User: The target is a bacterial Fic family protein.

Target sequence: MTFPVSEQVTEQVKKLVKVLDKEMDRQEIQNKLGLSHRENFRSNYLKPALNVGFVEMTIPDKPNSSLQKYRLTILGKQLKGKL

Starting nanobody, numbered sequentially like the target: EVQLVESGGGLVQPGGSLRLSCAASGFTFGIYAMAWFRQAPGKEREFVAESELGRPPDYGASVVGRFTMSRDDSKNTVYLQMNSLRAEDTAVYYCAAEDEDSQSIDWDYWGQGTLVTVSS

Here is the predicted structure of the unmutated complex.
Amino acid sequence: MTFPVSEQVTEQVKKLVKVLDKEMDRQEIQNKLGLSHRENFRSNYLKPALNVGFVEMTIPDKPNSSLQKYRLTILGKQLKGKL
Amino acid sequence: EVQLVESGGGLVQPGGSLRLSCAASGFTFGIYAMAWFRQAPGKEREFVAESELGRPPDYGASVVGRFTMSRDDSKNTVYLQMNSLRAEDTAVYYCAAEDEDSQSIDWDYWGQGTLVTVSS
Repeated sequence: MTFPVSEQVTEQVKKLVKVLDKEMDRQEIQNKLGLSHRENFRSNYLKPALNVGFVEMTIPDKPNSSLQKYRLTILGKQLKGKL
Repeated sequence: EVQLVESGGGLVQPGGSLRLSCAASGFTFGIYAMAWFRQAPGKEREFVAESELGRPPDYGASVVGRFTMSRDDSKNTVYLQMNSLRAEDTAVYYCAAEDEDSQSIDWDYWGQGTLVTVSS
């Protein structure tokens, strides 16, 4: 049984985890990944990373808050350390 | 307040064309990112196209090469030119928008939709 989830993790999620440092808002992450298209970023990078539990919102009760930022979870930091 | 109103839907034969419009109001100026989505009965909403000033449009894989998104920022209007229509393009088409600085996980504003029916 594999304990790391890296075999189930897309390359897009790995790239997001690599660039995420401290707390970053959505625009900062998208720009650091060099992605120009918003739906591609949200659907293929951000939402999957949230769903697998590598990334979390700083304001989880208000997912559409203008103050929203994102950070790595403990699992996300563990993945980042293996990349 | 931002409002989005789609128009141009209708009944068309396979192989035909339609042009959809989305008139936007309540923008400070034309810097909003705009998108088209569609939802067929019993299916999840599907991304169709996205446009932002200064960047080329992006398209969903099922429509690339057949659909063209354009915008007229002086009229706060985006268009979707749909060519070579197929039965599977039948759906309610929605316009969506968000401010360039949006931090939202979902698009901020949505229209009510316009129905496109492709039927032989």

Advisor: All structures and effects on binding discussed here are computed, not measured.

User: Binder Glu98, in CDR3, forms salt bridges with target Arg26, Arg38 and Arg42. Does the p.Glu98Leu variant bind less well than the starting design?

Advisor: Yes, far less well, by prediction. No reliable binding arrangement emerges, probably because leucine cannot balance those clustered positive charges.

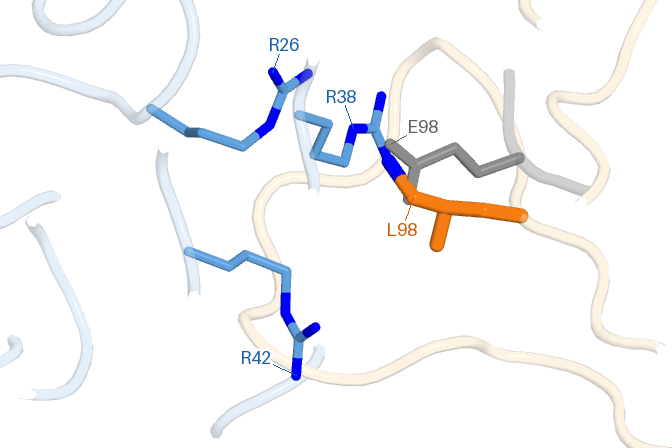
p.Glu98Leu near target Arg26, Arg38 and Arg42, with the old side chain gray, the new one orange and target residues blue. These views use one predicted model apiece and draw its polar contacts as dashes; a bond that most other predictions lack is treated as absent in the text.

User: CDR3's Ile105 touches target Leu46, Lys47, Met57 and Pro63, and its backbone hydrogen-bonds to Asn64. Assume p.Ile105Val were introduced. Is binding predicted to drop?

Advisor: No, it's predicted to stay level, so isoleucine remains. Valine touches target Leu46, Met57 and Tyr70, apparently an even trade on this largely hydrophobic patch.

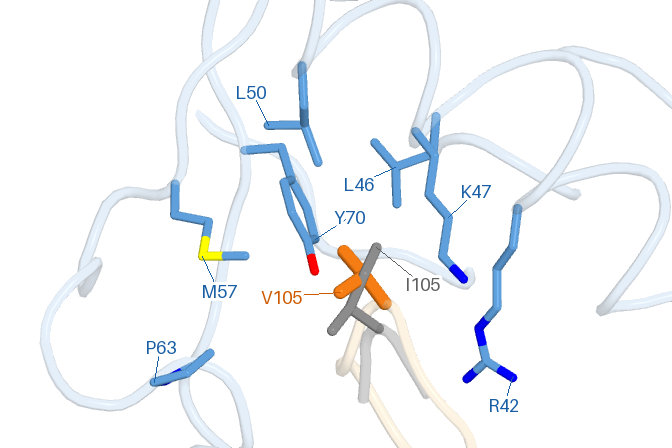
p.Ile105Val near target Leu46, Met57 and Tyr70.

User: Glu50, in CDR2, lies against target His37 and Arg38 and hydrogen-bonds to the backbone of Arg38 and Glu39. Does the binder do better with p.Glu50Gln?

Advisor: No, predicted binding is much worse. Glutamine still reaches target His37 and Glu39 but loses Arg38. A charged carboxylate probably accepts backbone hydrogen bonds better than a neutral amide.

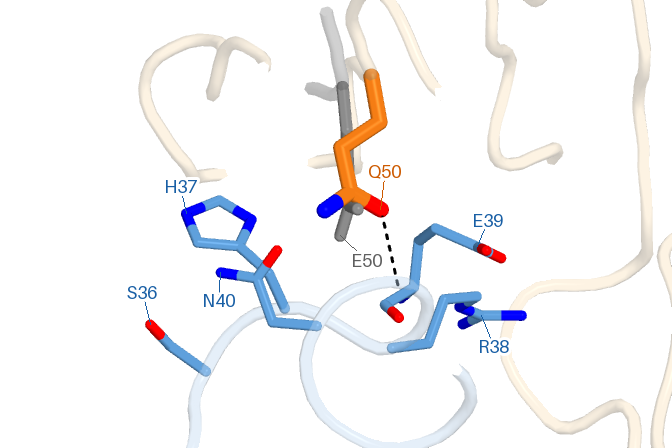
p.Glu50Gln near target His37, Arg38 and Glu39.

User: CDR3's Trp107 rests against target Arg38 and Arg42 and hydrogen-bonds to Glu39. Does p.Trp107Gln strengthen binding?

Advisor: No, predicted binding gets far weaker, and the complex cannot be modelled reliably. Glutamine can donate hydrogen bonds, but the arginines likely need the broad aromatic face.

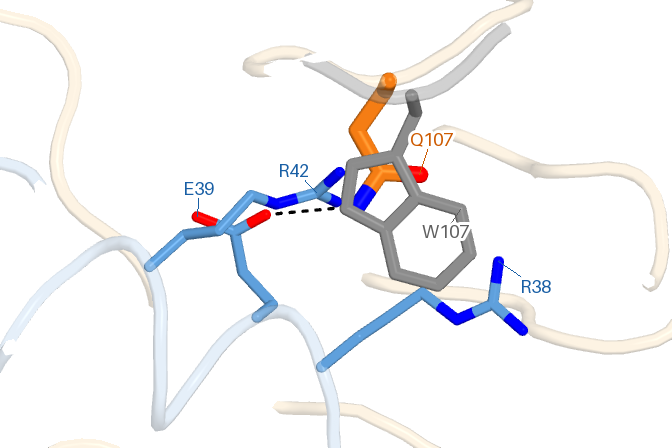
p.Trp107Gln near target Arg38, Glu39 and Arg42.

User: Back to Ile105, on the patch around target Leu46 and Met57. Give me a call on p.Ile105Pro: keep, cut, or indifferent?

Advisor: Keep; predicted binding improves, making this the working design. Proline touches target Leu50 and Met57, while binder Gln103 gains contact with target Gln68 and other loop hydrogen bonds rearrange. The ring may stiffen CDR3 while preserving hydrophobic contact.

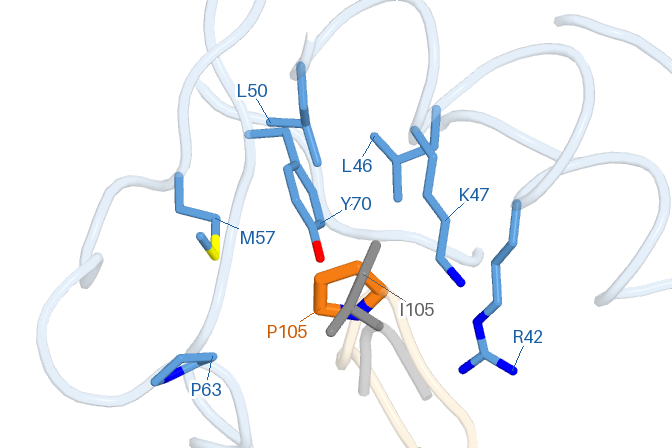
p.Ile105Pro near target Leu50 and Met57.

User: Tyr32, in CDR1, leans against target Arg38. Which direction does binding move with p.Tyr32Arg?

Advisor: Downward, in the prediction. The new arginine still touches target Arg38, so like charges probably repel. Binder Ala33 and Asp99 also lose their contacts with it.

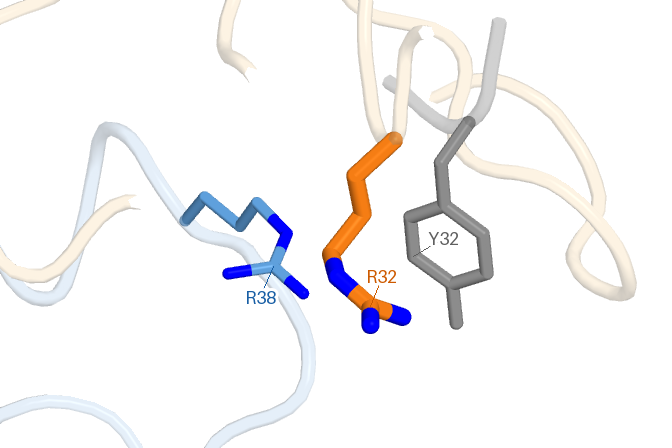
p.Tyr32Arg near target Arg38.

User: Glu50 hydrogen-bonds to the backbone of target Arg38 and Glu39. Does the p.Glu50Met variant bind less well than the working design?

Advisor: Yes, it's predicted to bind less well. Methionine fits against target His37 and Arg38 but makes neither hydrogen bond. Together with the glutamine result, this suggests the site needs an acid.

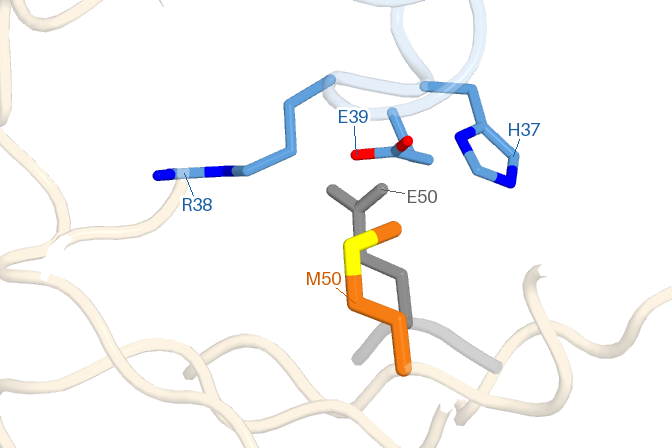
p.Glu50Met near target His37, Arg38 and Glu39.

User: CDR3's Ser104 hydrogen-bonds to target Asn64 and, through its backbone, to Arg42. With p.Ser104Gly, is binding predicted to drop?

Advisor: No, it's predicted to rise, and glycine joins Pro105 in the working design. The bond to target Asn64 goes, the one to Arg42 stays, and binder Pro105 now meets target Pro63. Removing the side chain may let the loop settle closer.

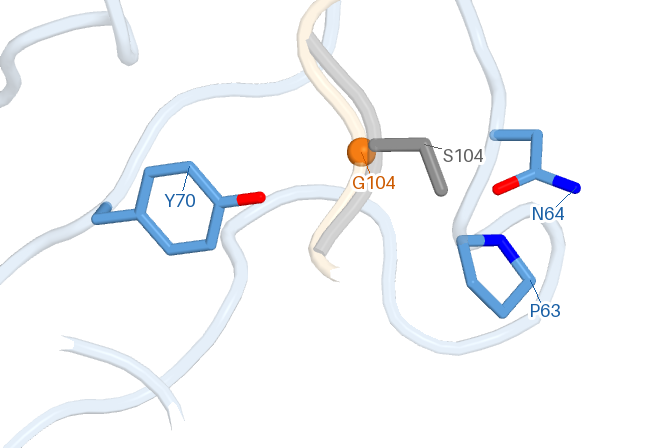
p.Ser104Gly near target Pro63, Asn64 and Tyr70.

User: Pro56, in CDR2, only grazes target His37. Does the binder do better with p.Pro56Ser?

Advisor: No, about the same by prediction, so proline stays. Serine is just as marginal, suggesting this position contributes little.

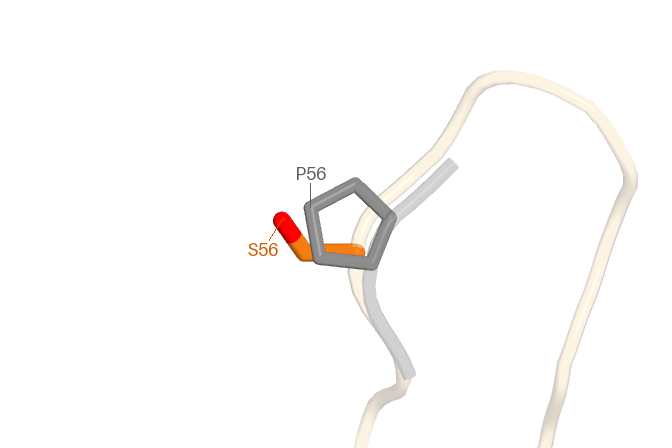
p.Pro56Ser, with no target residue near enough to draw.

User: Gly104 holds target Arg42 through a backbone hydrogen bond. Does p.Gly104Asn strengthen binding?

Advisor: No, predicted binding gets much weaker. Asparagine keeps that bond and adds one to target Asn64, but binder Pro105 loses target Pro63. As with serine, room for the loop seems to matter more than an extra hydrogen bond.

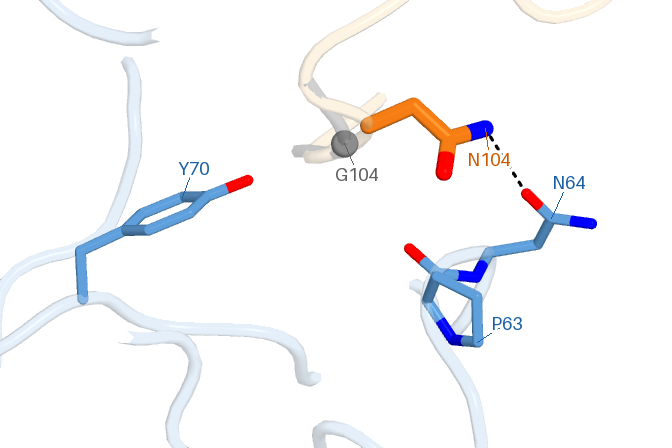
p.Gly104Asn near target Pro63, Asn64 and Tyr70.

User: CDR2's Arg55 touches target Ser36 and hydrogen-bonds to its backbone. Keep, cut, or indifferent on p.Arg55Ser?

Advisor: Indifferent; predicted binding is flat, and arginine stays. Serine merely brushes target Ser36 and His37, so the lost bond appears dispensable.

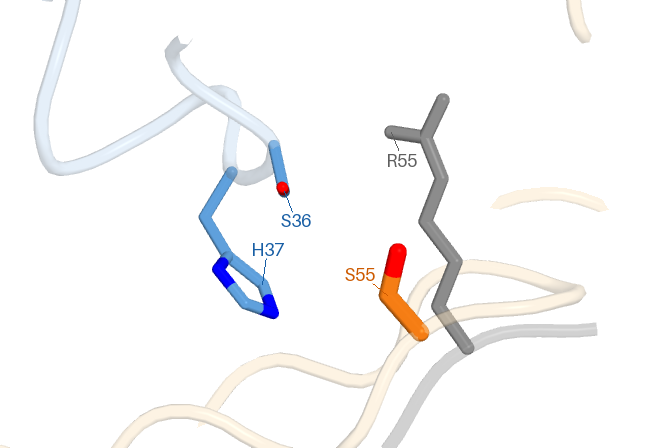
p.Arg55Ser near target Ser36 and His37.

User: Which way does binding move if that same Arg55, bonded to target Ser36, undergoes p.Arg55Thr?

Advisor: Nowhere; the prediction stays flat and the working design stands. Threonine also only skims target Ser36 and His37, its extra methyl apparently adding nothing.

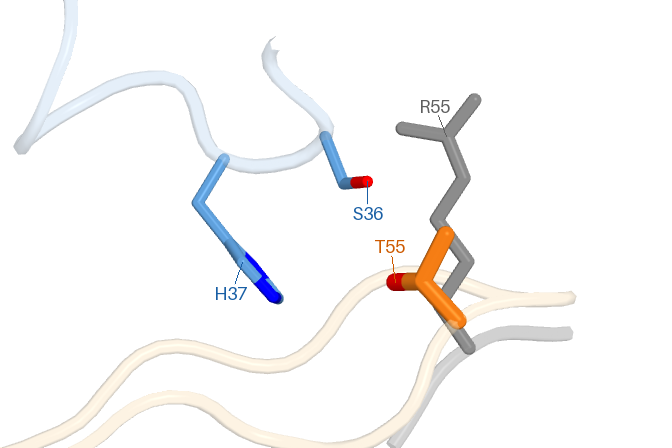
p.Arg55Thr near target Ser36 and His37.

User: Tyr32 still rests against target Arg38. Does the p.Tyr32Trp variant bind less well than the working design?

Advisor: No, just as well by prediction, and tyrosine is retained. Tryptophan makes no lasting target contact, which suggests that arginine's problem here was its charge more than the loss of tyrosine.

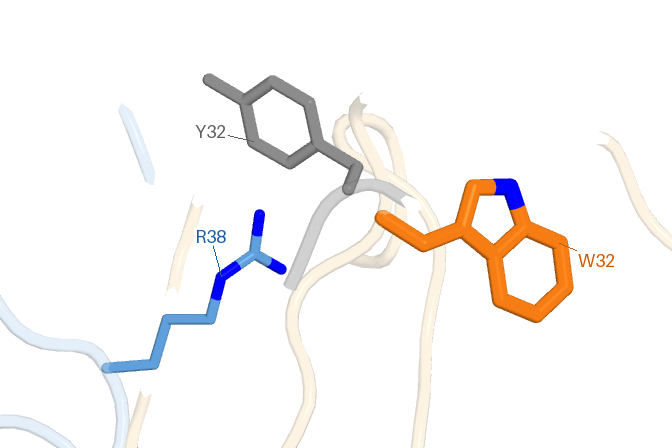
p.Tyr32Trp near target Arg38.

User: Assume p.Arg55Asn replaced the arginine that touches and hydrogen-bonds to target Ser36. Is binding predicted to drop?

Advisor: No, it's predicted to stay level, so the change isn't adopted. Asparagine keeps the bond to the target Ser36 backbone yet fares like serine and threonine, implying a tolerant position.

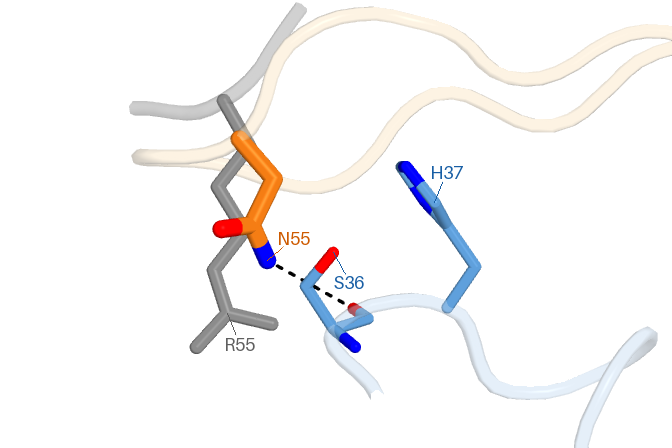
p.Arg55Asn near target Ser36 and His37.

User: Pro105 now sits against target Met57 and Pro63. Does the binder do better with p.Pro105Val?

Advisor: No, predicted binding is worse. Valine touches target Pro63 and Tyr70 and makes backbone hydrogen bonds to Pro63 and Asn64, but leaves Met57. Proline's rigidity may be worth more than those bonds.

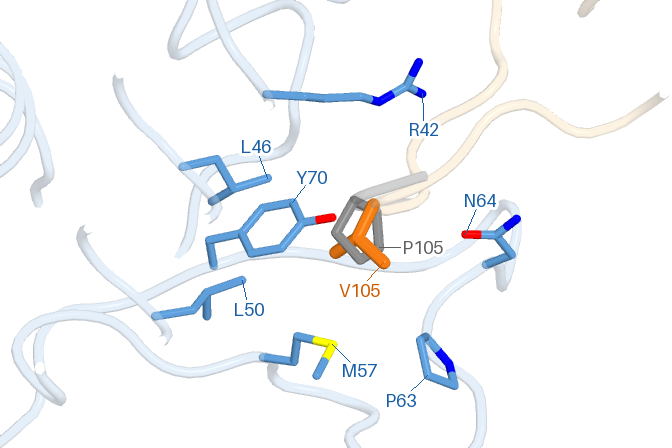
p.Pro105Val near target Met57, Pro63, Asn64 and Tyr70.

User: Does p.Pro105Gly, removing the ring that meets target Met57 and Pro63, strengthen binding?

Advisor: No, predicted binding weakens greatly. Glycine makes only faint contact, including with target Leu46, Pro63 and Tyr70. It offers no hydrophobic side chain and, next to binder Gly104, probably leaves the loop too floppy.

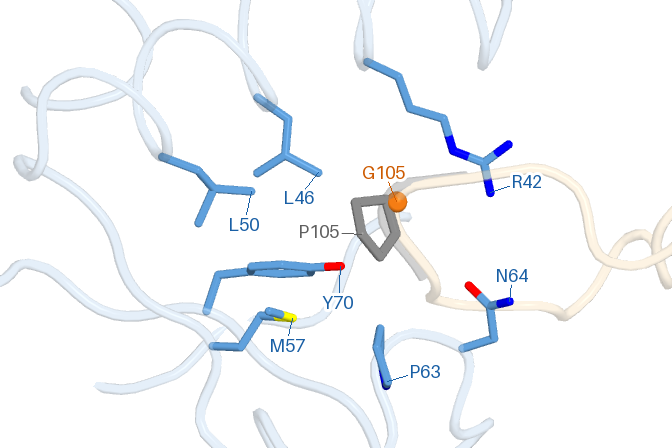
p.Pro105Gly near target Leu46, Met57, Pro63 and Tyr70.

User: Glu98 now lies along target Arg38 and forms salt bridges with it and Arg42. What's the call on p.Glu98Asp?

Advisor: Keep; predicted binding improves, and Asp98 enters the working design. Both salt bridges survive, though packing against target Arg38 is lost here and at binder Tyr32. The contacts don't explain the gain; perhaps the shorter acid holds its charge in place more firmly.

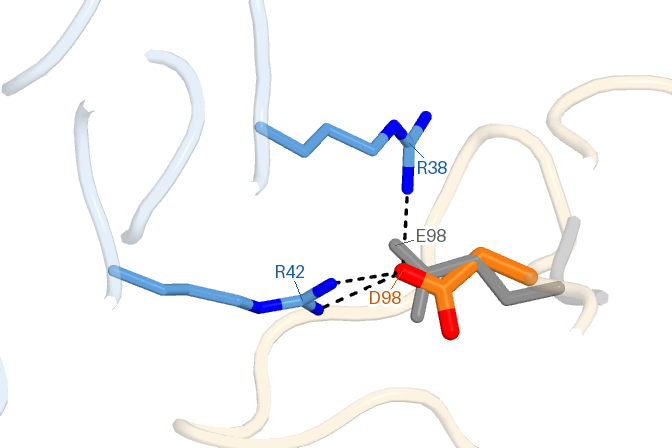
p.Glu98Asp near target Arg38 and Arg42.

User: CDR3's Asp99 hydrogen-bonds to target Arg38 through its backbone. Which direction does binding move with p.Asp99Arg?

Advisor: Downward, by prediction. The backbone bond persists, but among other shifts binder Pro105 loses target Met57. Reversing the charge near an arginine-rich surface is a plausible cause.

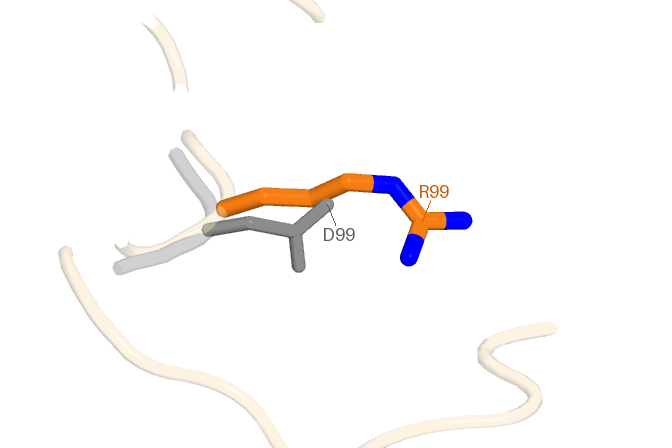
p.Asp99Arg, with no target residue close enough to show.

User: Ala33, in CDR1, touches target Arg38. Does the p.Ala33Trp variant bind less well than the working design?

Advisor: Yes, it's predicted to bind less well. Tryptophan also touches target Arg38, but binder Glu52 loses its salt bridge to that residue, and binder Glu100 its bond to target Arg26. The bulky ring probably crowds the site.

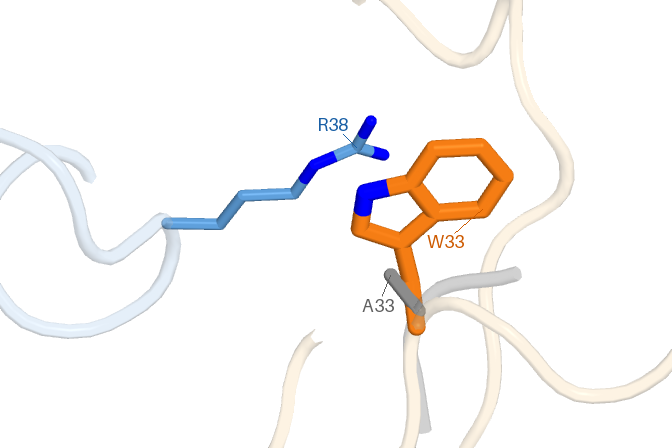
p.Ala33Trp near target Arg38.

User: Which design comes out best, and what does this target want from a binder?

Advisor: The best carries p.Glu98Asp + p.Ser104Gly + p.Ile105Pro. It is predicted to bind far better than the starting design, with a confidently modelled interface.

Final sequence: EVQLVESGGGLVQPGGSLRLSCAASGFTFGIYAMAWFRQAPGKEREFVAESELGRPPDYGASVVGRFTMSRDDSKNTVYLQMNSLRAEDTAVYYCAADDEDSQGPDWDYWGQGTLVTVSS

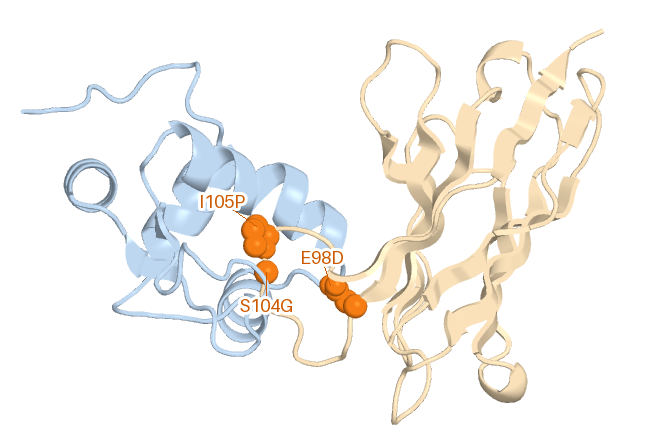
The final complex, with the target pale blue, the binder pale orange and the changed side chains as orange spheres.

The predictions favor a binder built around target Arg38 and Arg42. They favor an acid at binder position 98, preferably aspartate, to pair with both, glutamate at 50 to hold the backbone of target Arg38 and Glu39, and tryptophan at 107 to cover Arg38 and bond to Glu39. Binder Glu52 and Asp106 add modelled salt bridges to target Arg38 and Lys47, though neither was varied.

Near target Met57 and Pro63, the preferred pairing is glycine at binder position 104, apparently for room, and proline at 105, apparently for stiffness and hydrophobic contact. Positions 55 and 56 accept the small polar residues tried, without predicted gain.

The predictions argue against neutral residues at binder positions 50 and 98, giving up the ring at 107, positive charge at 32 or 99, bulk at 33 or 104, and glycine at 105. Extra hydrogen bonds at 104 or 105 do not by themselves bring better predicted binding.